# Antibody Fv design against a Streptomyces GntR-family regulatory protein

The target, a GntR-family regulatory protein from Streptomyces: MVWRAYLVQVIEFAPDRPRWRQVADVIRQRIADGTYQPGTRVPSVVEMLEEFGIATTTGQKVHRGLRSEGLIYTESGMGSFVSRNAAEILKAAARSSDGS

The starting Fv, with the heavy chain (HC) and light chain (LC) each numbered sequentially: VH: QVQLVQSGAEVKKPGASVKVSCKASGYTFTSDESNWVRQAPGQGLEWMGWIDTDDGDTNYAQKVQGRVTMTADTSTSTAYMDLRSLRSDDTAVYYCAREVVGRGVKYGGGFTVWGQGTTVTVSS VL: DIVMTQTPLSLSVTPGQPASISCKSSQSLVQDEDTGLLYWYLQKPGQPPQLLIYEVSNRFSGVPDRFSGSGSGTDFTLKISRVEAEDVGIYYCMQLLETPPTFGQGTKVEIK

Modelled complex:
């Protein structure tokens, strides 16, 4: 039997970057690695408050940022979901960064 | 220990502009967003928008879109709300508000810190 | 926008008696769990609003335990088990689930 210590993954926020952007980066990575599949729900504002220790308005800003990138869409009263073309959007972004 | 202090009362004529300030003090900081909420005499509370005091990003309520500009000065921890083309129905008390985050509040306690309010009277 | 509807809009209460205020949202404030982003404020005469209850049922620091919040989905309730003179004012519910944040119309509580 294997038992692990409870590991609470709390981001150590960098003090020189906005918290909402750092949380958005985590969500984007989870979309990229398939943790959140197209058409499935991304964390709600409440879930982001609990996981990341951010204010509600910060969580709303995370969703707005991801939505403006086209990575998620929001259905009023149902939540926010991974866009069907999220993988294509992320591949395009990765090709842009390859020249670094 | 966070305190929000607003600028003083204003009397304006229709068509003028008003700029209200909200200075945050205290070391235990709130979220980056400074919210603005107004209350007309005898009326309820109406959210007007927020300004992210770190990066200057904004989000405005539809009813005031195009007439409001929110700005921030991070060096003084001060947020500003500029409302243009004033009408008599803009007569209200204007509040700034922020959420407290950190230990002792399990993340996101709503608008927990409010400024004292700034009365803006628009009359001819 | 999520419309928040409070009832009653006015409430006259004998001191020491209970009071109950209803808040209904035009859409569910709960996405996965029973916890919603629903808040209650008291605005005493001449003061800014002050937070009473956060996330449906949690009393804010310093709020007496005669105040309690409950509800889920679209229906939420604030209860005051024994109304005292200092509880006079206007009570607002607010949602923070979606932008714009929206408030109920307010419930004026008076002592009769």
């Amino acid at each position: 039997m294997v038992w692990r210590a409870y590991l609470v993954q709390v981001i150590e926020f960098a003090p020189d970057r906005p918290r909402w952007r750092q949380v958005a980066d985590v969500i984007r990575q989870r979309i990229a690695d398939g943790t959140y599949q197209p058409g499935t729900r991304v964390p709600s504002v409440v879930e982001m408050l609990e996981e990341f220790g951010i204010a509600t308005t910060t969580g709303q800003k995370v969703h707005r940022g991801l939505r403006s990138e086209g990575l998620i869409y929001t259905e009023s009263g149902m939540g926010s979901f991974v866009s069907r073309n999220a993988a294509e959007i992320l591949k395009a972004a990765a090709r842009s960064s390859d020249g670094s | 220990q966070v305190q929000l202090v607003q600028s003083g009362a204003e009397v304006k004529k229709p068509g003028a502009s008003v700029k209200v300030s909200c200075k945050a003090s205290g070391y235990t900081f709130t979220s980056d967003e400074s919210n603005w909420v107004r209350q007309a005499p005898g009326q309820g509370l109406e959210w007007m928008g927020w300004i992210d005091t770190d990066d200057g990003d904004t989000n405005y309520a539809q009813k005031v879109q195009g007439r409001v500009t929110m700005t921030a000065d991070t060096s003084t921890s001060t947020a500003y709300m500029d409302l243009r083309s004033l009408r008599s129905d803009d007569t209200a008390v204007y509040y700034c508000a922020r959420e407290v985050v950190g230990r002792g509040v399990k993340y996101g306690g709503g608008f927990t810190v409010w400024g004292q309010g700034t009365t803006v009277t628009v009359s001819s | 926008d999520i419309v928040m509807t409070q009832t009653p809009l006015s409430l006259s209460v004998t001191p020491g008696q209970p009071a109950s205020i209803s808040c209904k949202s035009s859409q569910s404030l709960v996405q996965d769990e029973d916890t919603g982003l629903l808040y209650w404020y008291l605005q005493k005469p001449g003061q800014p609003p002050q937070l009473l209850i956060y996330e449906v049922s949690n009393r804010f620091s310093g709020v007496p335990d005669r105040f309690s919040g409950s509800g889920s989905g679209t229906d939420f309730t604030l209860k005051i088990s024994r109304v005292e003179a200092e509880d006079v004012g206007i009570y607002y519910c607010m949602q923070l689930l979606e932008t714009p944040p929206t408030f109920g119309q307010g419930t004026k509580v008076e002592i009769k």

All structures and effects here come from a prediction model, not from measurement, and real binding may differ.

## Around target Trp20, Val45 and Leu49

The first variant combined HC Asp55Gly with LC Leu37Arg/Thr99Ser. HC Asp55 had hydrogen-bonded to target Trp20, LC Leu37 had rested against target Val45, Val46 and Thr56, and LC Thr99 had grazed target Gln60. The predicted effect was negative, so the starting design remained the template, the best design so far on which each variant was built. The variant could not be placed reliably on the target. Arginine may suit a valine-rich patch poorly, but no single replacement could be blamed.

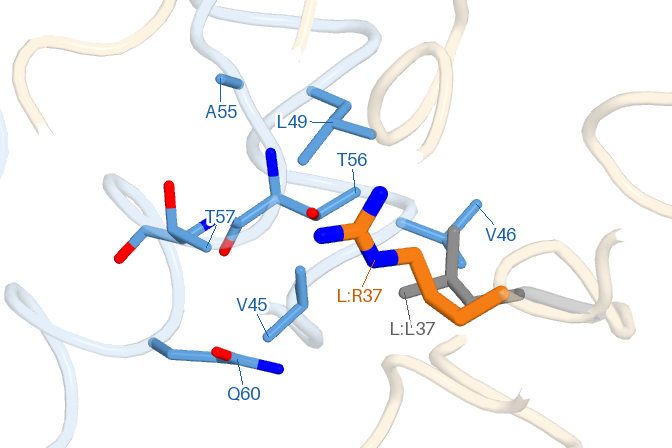
LC Leu37Arg near target Val45, Val46 and Thr56, with the variant overlaid on the earlier pose (old side chain gray, new one orange, target residues blue). Here and below, any dashes link polar atoms that lie close in one sampled model; the text follows the consensus of the predictions, so the two can differ.

HC Gly108Gln added a side chain in CDR-H3, where the glycine had just reached target Leu49. The prediction was essentially unchanged, and the template stayed. Glutamine found no lasting partner. HC Val101 gained contact with target Gly53 while HC Trp50 lost contact with target Arg64, perhaps an even trade.

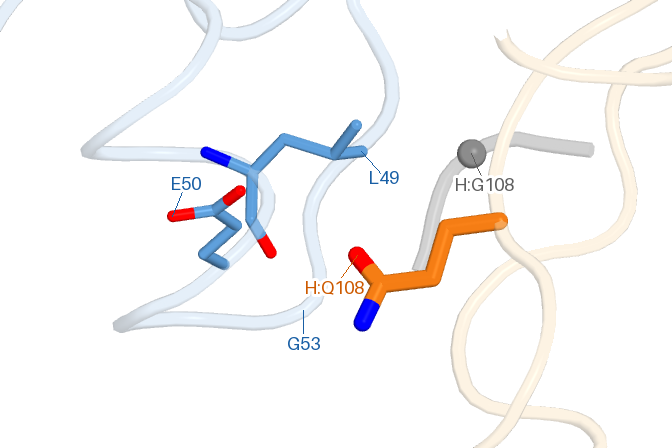
HC Gly108Gln near target Leu49, Glu50 and Gly53, with the old binder overlaid on the new pose.

## CDR-H1 and the target's threonines

HC Asp32Ser replaced an aspartate that had made no consistent contact with the target. This variant came out far ahead in the prediction and became the template. The serine only brushed target Ala55, but HC Thr30 and Asp54 gained hydrogen bonds to target Arg19, and HC Glu33 gained one to the target Thr58 backbone. The salt bridge from HC Asp57 to target Arg64 was among the contacts lost. Removing an unpaired charge from a very acidic region probably let the loops settle more favorably.

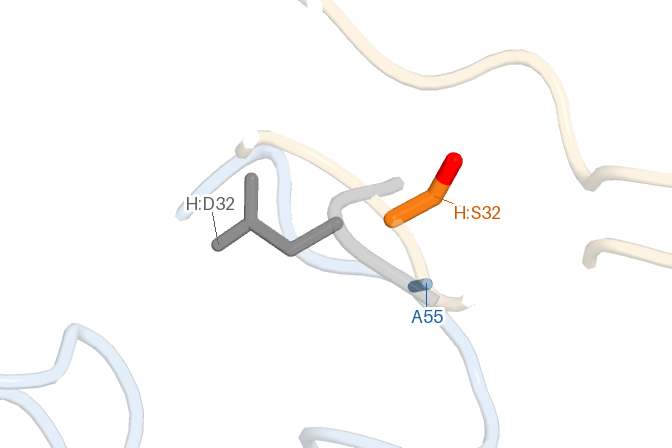
HC Asp32Ser beside target Ala55, with the old binder overlaid on the new pose.

Next door, HC Glu33Asp shortened a side chain that had touched target Thr57 and hydrogen-bonded to Thr58. The predicted effect was neutral, and the replacement was not kept. Aspartate hydrogen-bonded to target Thr57 instead, suggesting that either acid could find a threonine partner.

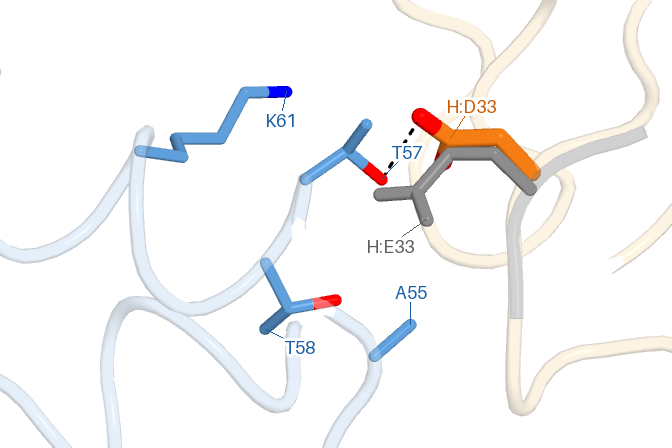
HC Glu33Asp with target Ala55, Thr57, Thr58 and Lys61.

## CDR-L1 and the heavy-chain loops

LC Glu33Pro changed a CDR-L1 residue with no regular partner on the target. The predicted effect was positive, and this became the template. Proline made only a glancing contact with target Arg41. Since proline restricts the backbone, it may have steadied the loop, although removing a charge could also have helped.

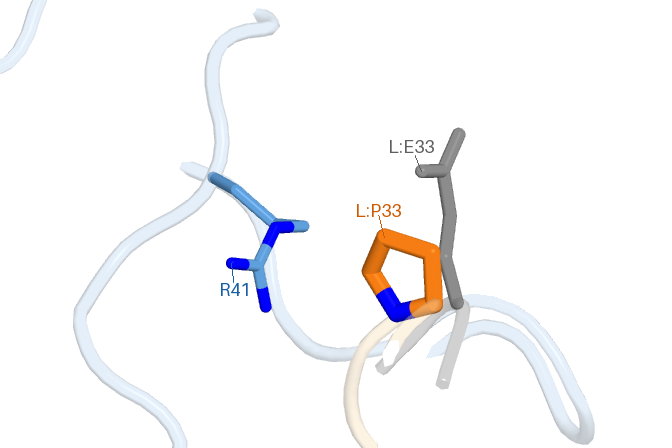
LC Glu33Pro next to target Arg41.

HC Glu99Gln neutralized a CDR-H3 residue that had lain against target Ala55 and Thr56, hydrogen-bonding to the latter's side chain and backbone. It came out behind in the prediction and was dropped. Glutamine kept those hydrogen bonds but fitted less closely against target Thr56, and new backbone bonds from CDR-L1 to target Gly77 and Gly79 did not compensate. A charged carboxylate was probably the better acceptor here.

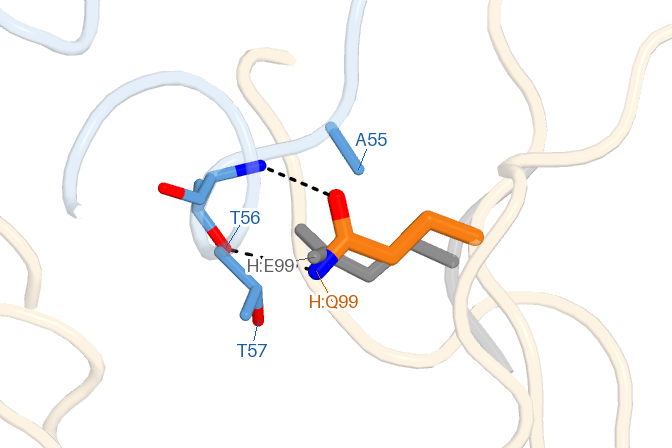
HC Glu99Gln with target Ala55, Thr56 and Thr57.

Another variant joined HC Glu33Asp/Lys106His with LC Gln31Glu. In the template, HC Glu33 touched target Thr57 and HC Lys106 had no stable contact. LC Gln31 lay against target Val45, bonded to its backbone, and used its own backbone to bond to target Arg41. The combination came out ahead in the prediction, so all three replacements entered the template.

HC Asp33 now hydrogen-bonded to target Thr57, and HC His106 met target Glu50. LC Glu31 kept the glutamine's contacts and added target Ser44, while LC Pro33 sat more firmly on target Arg41. HC Glu33Asp had been neutral alone in an earlier template, which hinted at the other two replacements without isolating either.

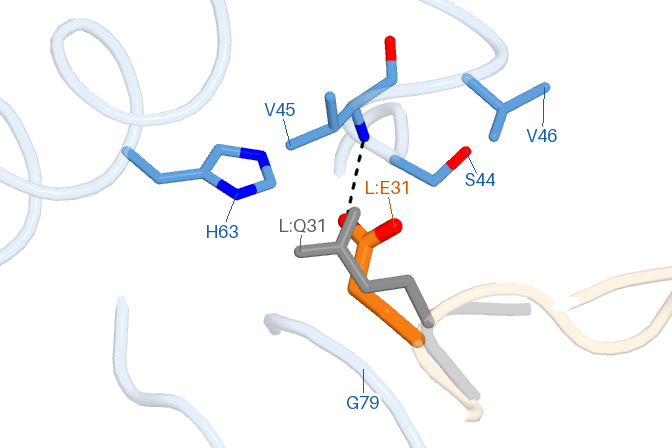
LC Gln31Glu with target Ser44, Val45, Val46, His63 and Gly79.

LC Pro33Glu restored the original glutamate in place of the proline resting on target Arg41. Here the predicted effect was negative, and proline stayed. Glutamate formed no salt bridge with the arginine, LC Val30 lost contact with target Gly77, and LC Asp32 sat less closely against target Ser44. Those neighboring losses supported the idea that proline organized the loop.

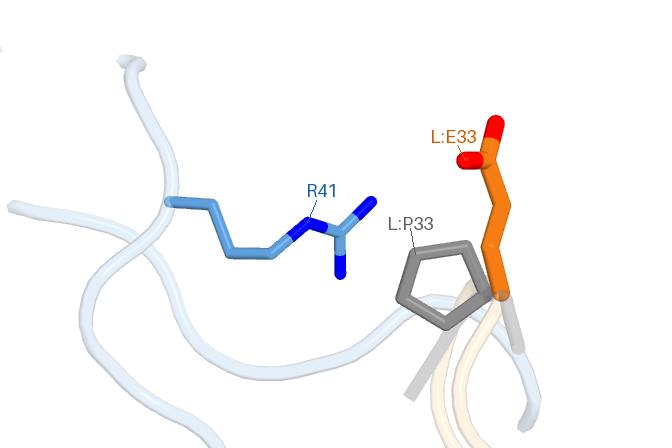
LC Pro33Glu near target Arg41.

## CDR-H2, CDR-L3 and nearby loops

HC Asp54Asn/Gly104Arg was tried together with LC Val30Ser. HC Asp54 had touched target Pro18 and held Arg19 through a salt bridge and a bond to its backbone. HC Gly104 had no persistent contact, and LC Val30 had leaned on target Gly77. The set came out behind in the prediction and was discarded.

HC Asn54 kept the backbone bond but lost the salt bridge, and HC Arg104 found no partner. LC Ser30 made a backbone hydrogen bond with target Gly77, while LC Asp32 let go of target Ser44. The missing salt bridge was a plausible cause, though its share could not be separated.

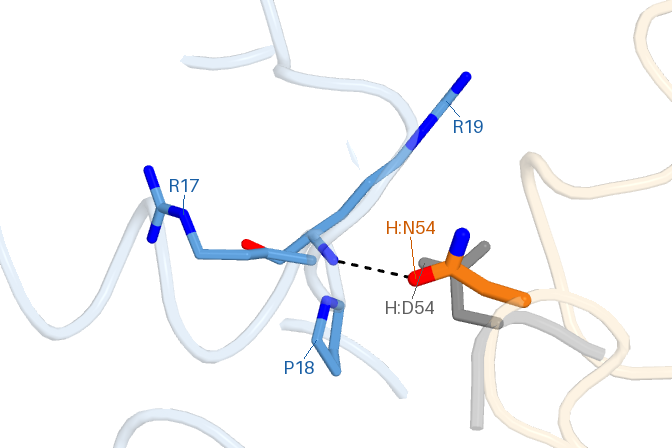
HC Asp54Asn with target Arg17, Pro18 and Arg19.

LC Pro101Tyr put a large side chain in CDR-L3, where proline had not reliably reached the target. Its predicted effect was positive, making this the new template. Tyrosine lay against target Gln60 and hydrogen-bonded to it, while LC Thr99 gave up its bond to that residue. HC Asp57 also regained its salt bridge with target Arg64. A long ring with a polar tip probably suited the glutamine by offering both surface contact and a hydrogen bond.

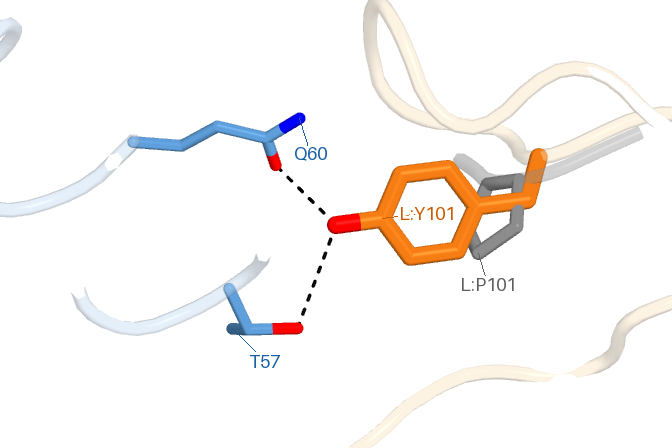
LC Pro101Tyr with target Thr57 and Gln60.

HC Asp57Asn removed the charge from a residue that had formed salt bridges with target Lys61 and Arg64. The prediction hardly moved, and the template was retained. Asparagine disengaged, and HC Asp55 also lost its bridge to target Lys61, but HC Asp33 picked that lysine up. The surrounding acids seemed able to cover for one another.

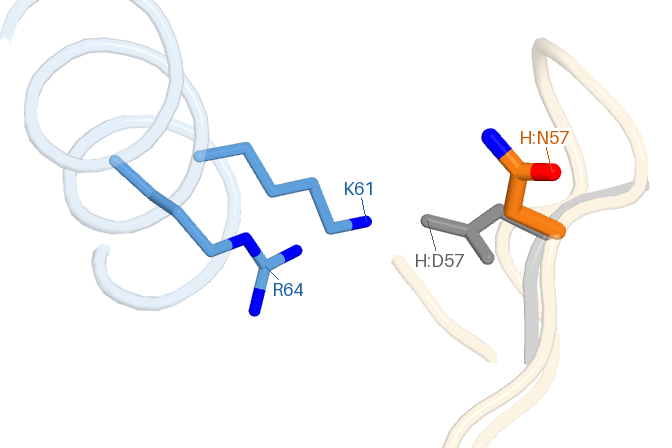
HC Asp57Asn near target Lys61 and Arg64.

LC Tyr101Leu exchanged the tyrosine bonded to target Gln60 for a purely hydrophobic residue. Leucine came out behind in the prediction, so tyrosine remained. Like the original proline, it failed to engage the target, and new hydrogen bonds from LC Glu31 to target Arg41 and His63 did not make up for that. The position apparently needed tyrosine's reach, its hydroxyl or both.

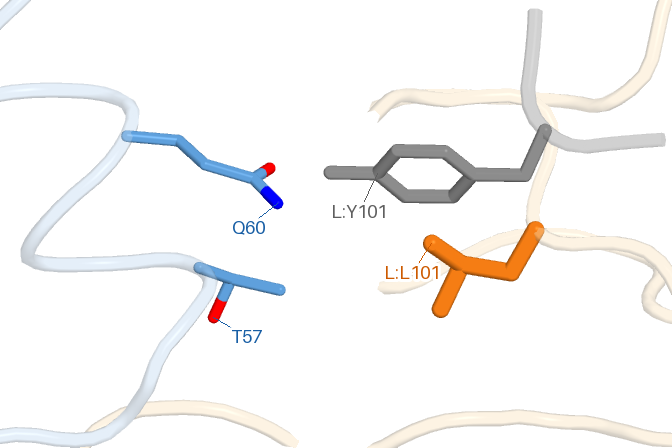
LC Tyr101Leu near target Thr57 and Gln60.

## The CDR3 loops and the Pro18 edge

HC Gly109Gln enlarged a residue that had lightly touched target Leu49 and Thr56. The predicted effect was negative, and glycine was kept. Glutamine made no lasting contact. HC Tyr107 gained contact with target Glu50 and Gly53, but HC Val101 lost Gly53, and HC Ser32 lost a hydrogen bond it had by then formed with target Thr58. Limited room or a backbone shape favoring glycine could explain the rearrangement.

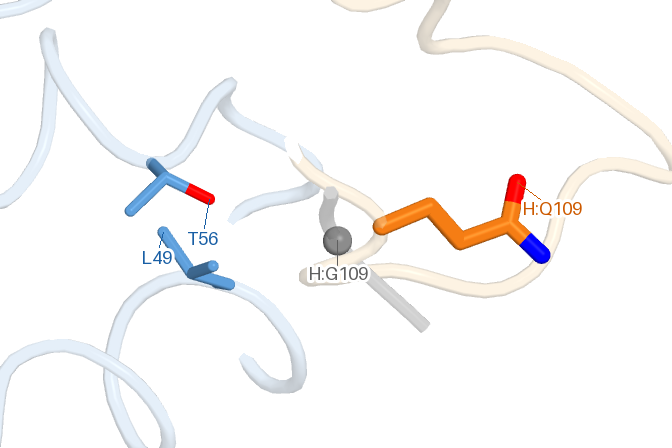
HC Gly109Gln near target Leu49 and Thr56.

LC Leu97Pro altered a residue whose backbone had hydrogen-bonded to target Gln60. This variant came out far behind in the prediction and was set aside. The bond survived, but LC Asp32 lost its close fit against target Ser44 and Val46, and HC Ser32 lost its bond to target Thr58. The contacts did not fully explain so large a drop; proline may have strained CDR-L3.

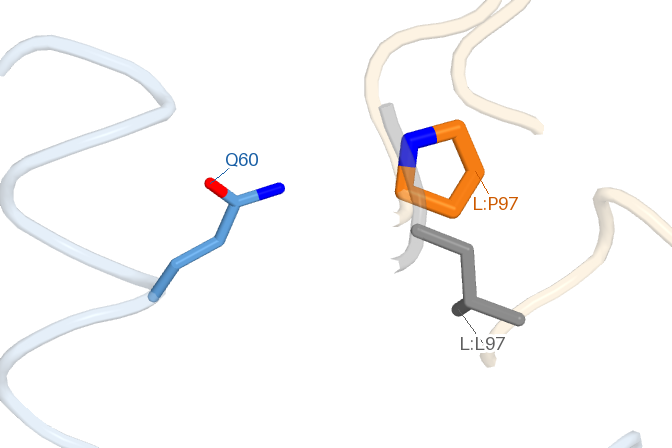
LC Leu97Pro beside target Gln60.

HC Asp55Trp replaced an aspartate that had touched target Pro18, hydrogen-bonded to Trp20 and paired with Lys61. In the prediction it came out level with the template, which stayed. Tryptophan spread across target Asp16, Arg17 and Pro18, and HC Asp33 again took over target Lys61. Added surface contact probably offset the lost polar bonds.

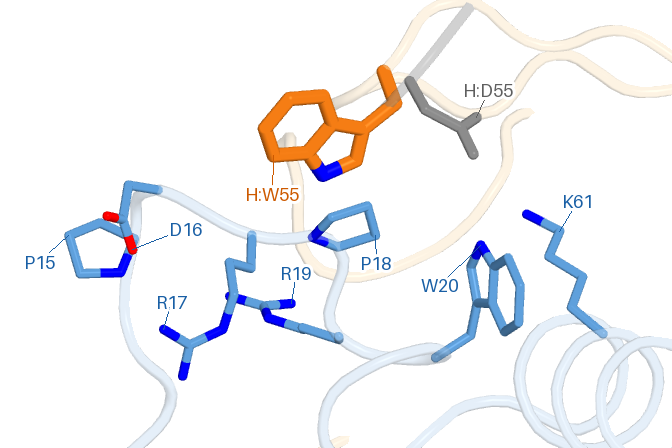
HC Asp55Trp with target Asp16, Arg17, Pro18, Trp20 and Lys61.

HC Gly102Asn changed a glycine that had skimmed target Gly53. No appreciable effect was predicted, and it was not adopted. Asparagine found no consistent partner, while HC Val101 lost contact with target Ile54. The position likely lay at a tolerant edge of the interface.

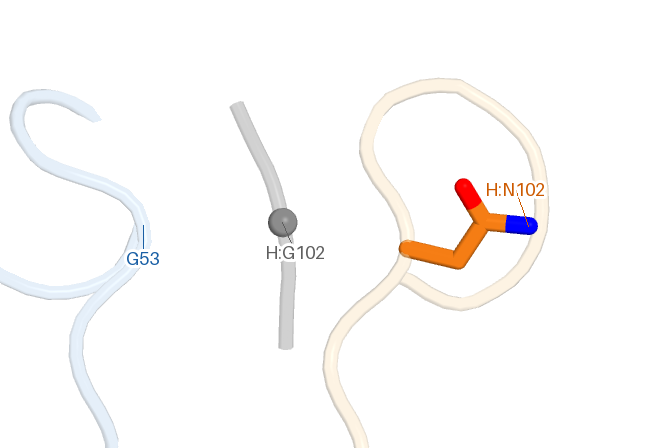
HC Gly102Asn near target Gly53.

HC Tyr107Arg put a positive charge where tyrosine had made faint contact with target Leu49 and Glu50. The predicted effect was neutral, leaving the template in place. Arginine lay against both residues and formed a salt bridge with target Glu50. However, HC Val101 lost target Gly53 and Ile54, and LC Thr35 lost target Val46, which may have canceled the gain.

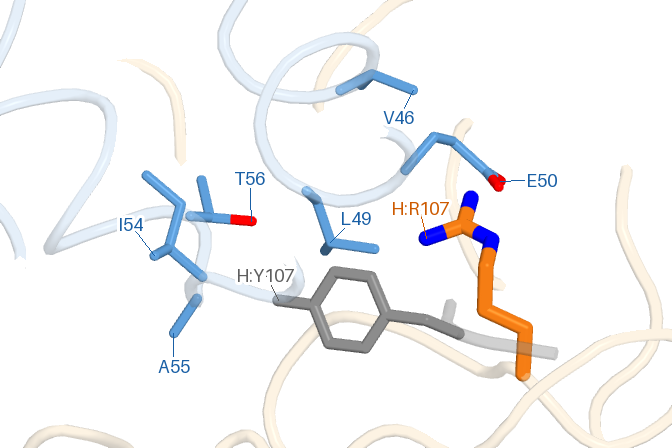
HC Tyr107Arg with target Val46, Leu49, Glu50 and Ile54.

## What this target wants from a binder

The best design overall carried HC Asp32Ser/Glu33Asp/Lys106His and LC Gln31Glu/Glu33Pro/Pro101Tyr. It came out far ahead of the starting design in the prediction, with a confidently modelled interface.

Its sequence was: VH: QVQLVQSGAEVKKPGASVKVSCKASGYTFTSSDSNWVRQAPGQGLEWMGWIDTDDGDTNYAQKVQGRVTMTADTSTSTAYMDLRSLRSDDTAVYYCAREVVGRGVHYGGGFTVWGQGTTVTVSS VL: DIVMTQTPLSLSVTPGQPASISCKSSQSLVEDPDTGLLYWYLQKPGQPPQLLIYEVSNRFSGVPDRFSGSGSGTDFTLKISRVEAEDVGIYYCMQLLETPYTFGQGTKVEIK

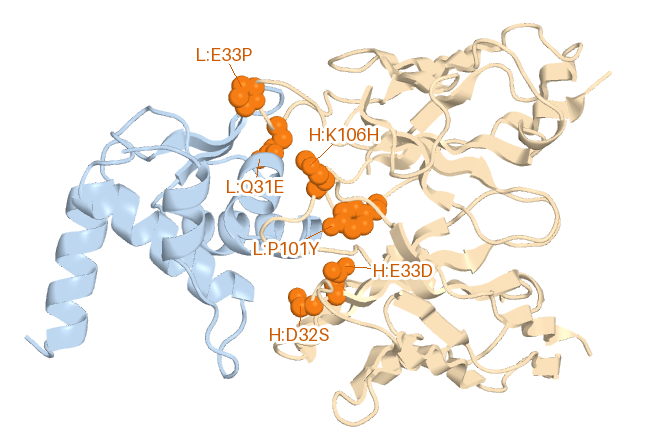
The whole final complex, with the target in pale blue, the binder in pale orange and side chains that differ from the start as orange spheres.

The predictions favored polar partners for target Thr56, Thr57 and Thr58: glutamate at HC 99, an acid at HC 33, and a small, uncharged serine at HC 32. Beside them, HC Val101 covered target Gly53 to Ala55. The acidic CDR-H2 complemented target Arg19, Lys61 and Arg64, although HC 55 and HC 57 could each give up their charge without a clear penalty.

On the light chain, the predictions favored tyrosine at LC 101 for target Gln60, which the backbones of LC Leu96 and Leu97 also held. They preferred proline to glutamate at LC 33, against target Arg41, with LC Glu31 and Asp32 lying along target Ser44 to Val46.

The predictions argued against aspartate at HC 32, glutamine at HC 99 or HC 109, leucine at LC 101, and especially proline at LC 97. New contacts at the edges, such as the salt bridge to target Glu50, brought no predicted gain when existing contacts were lost in exchange.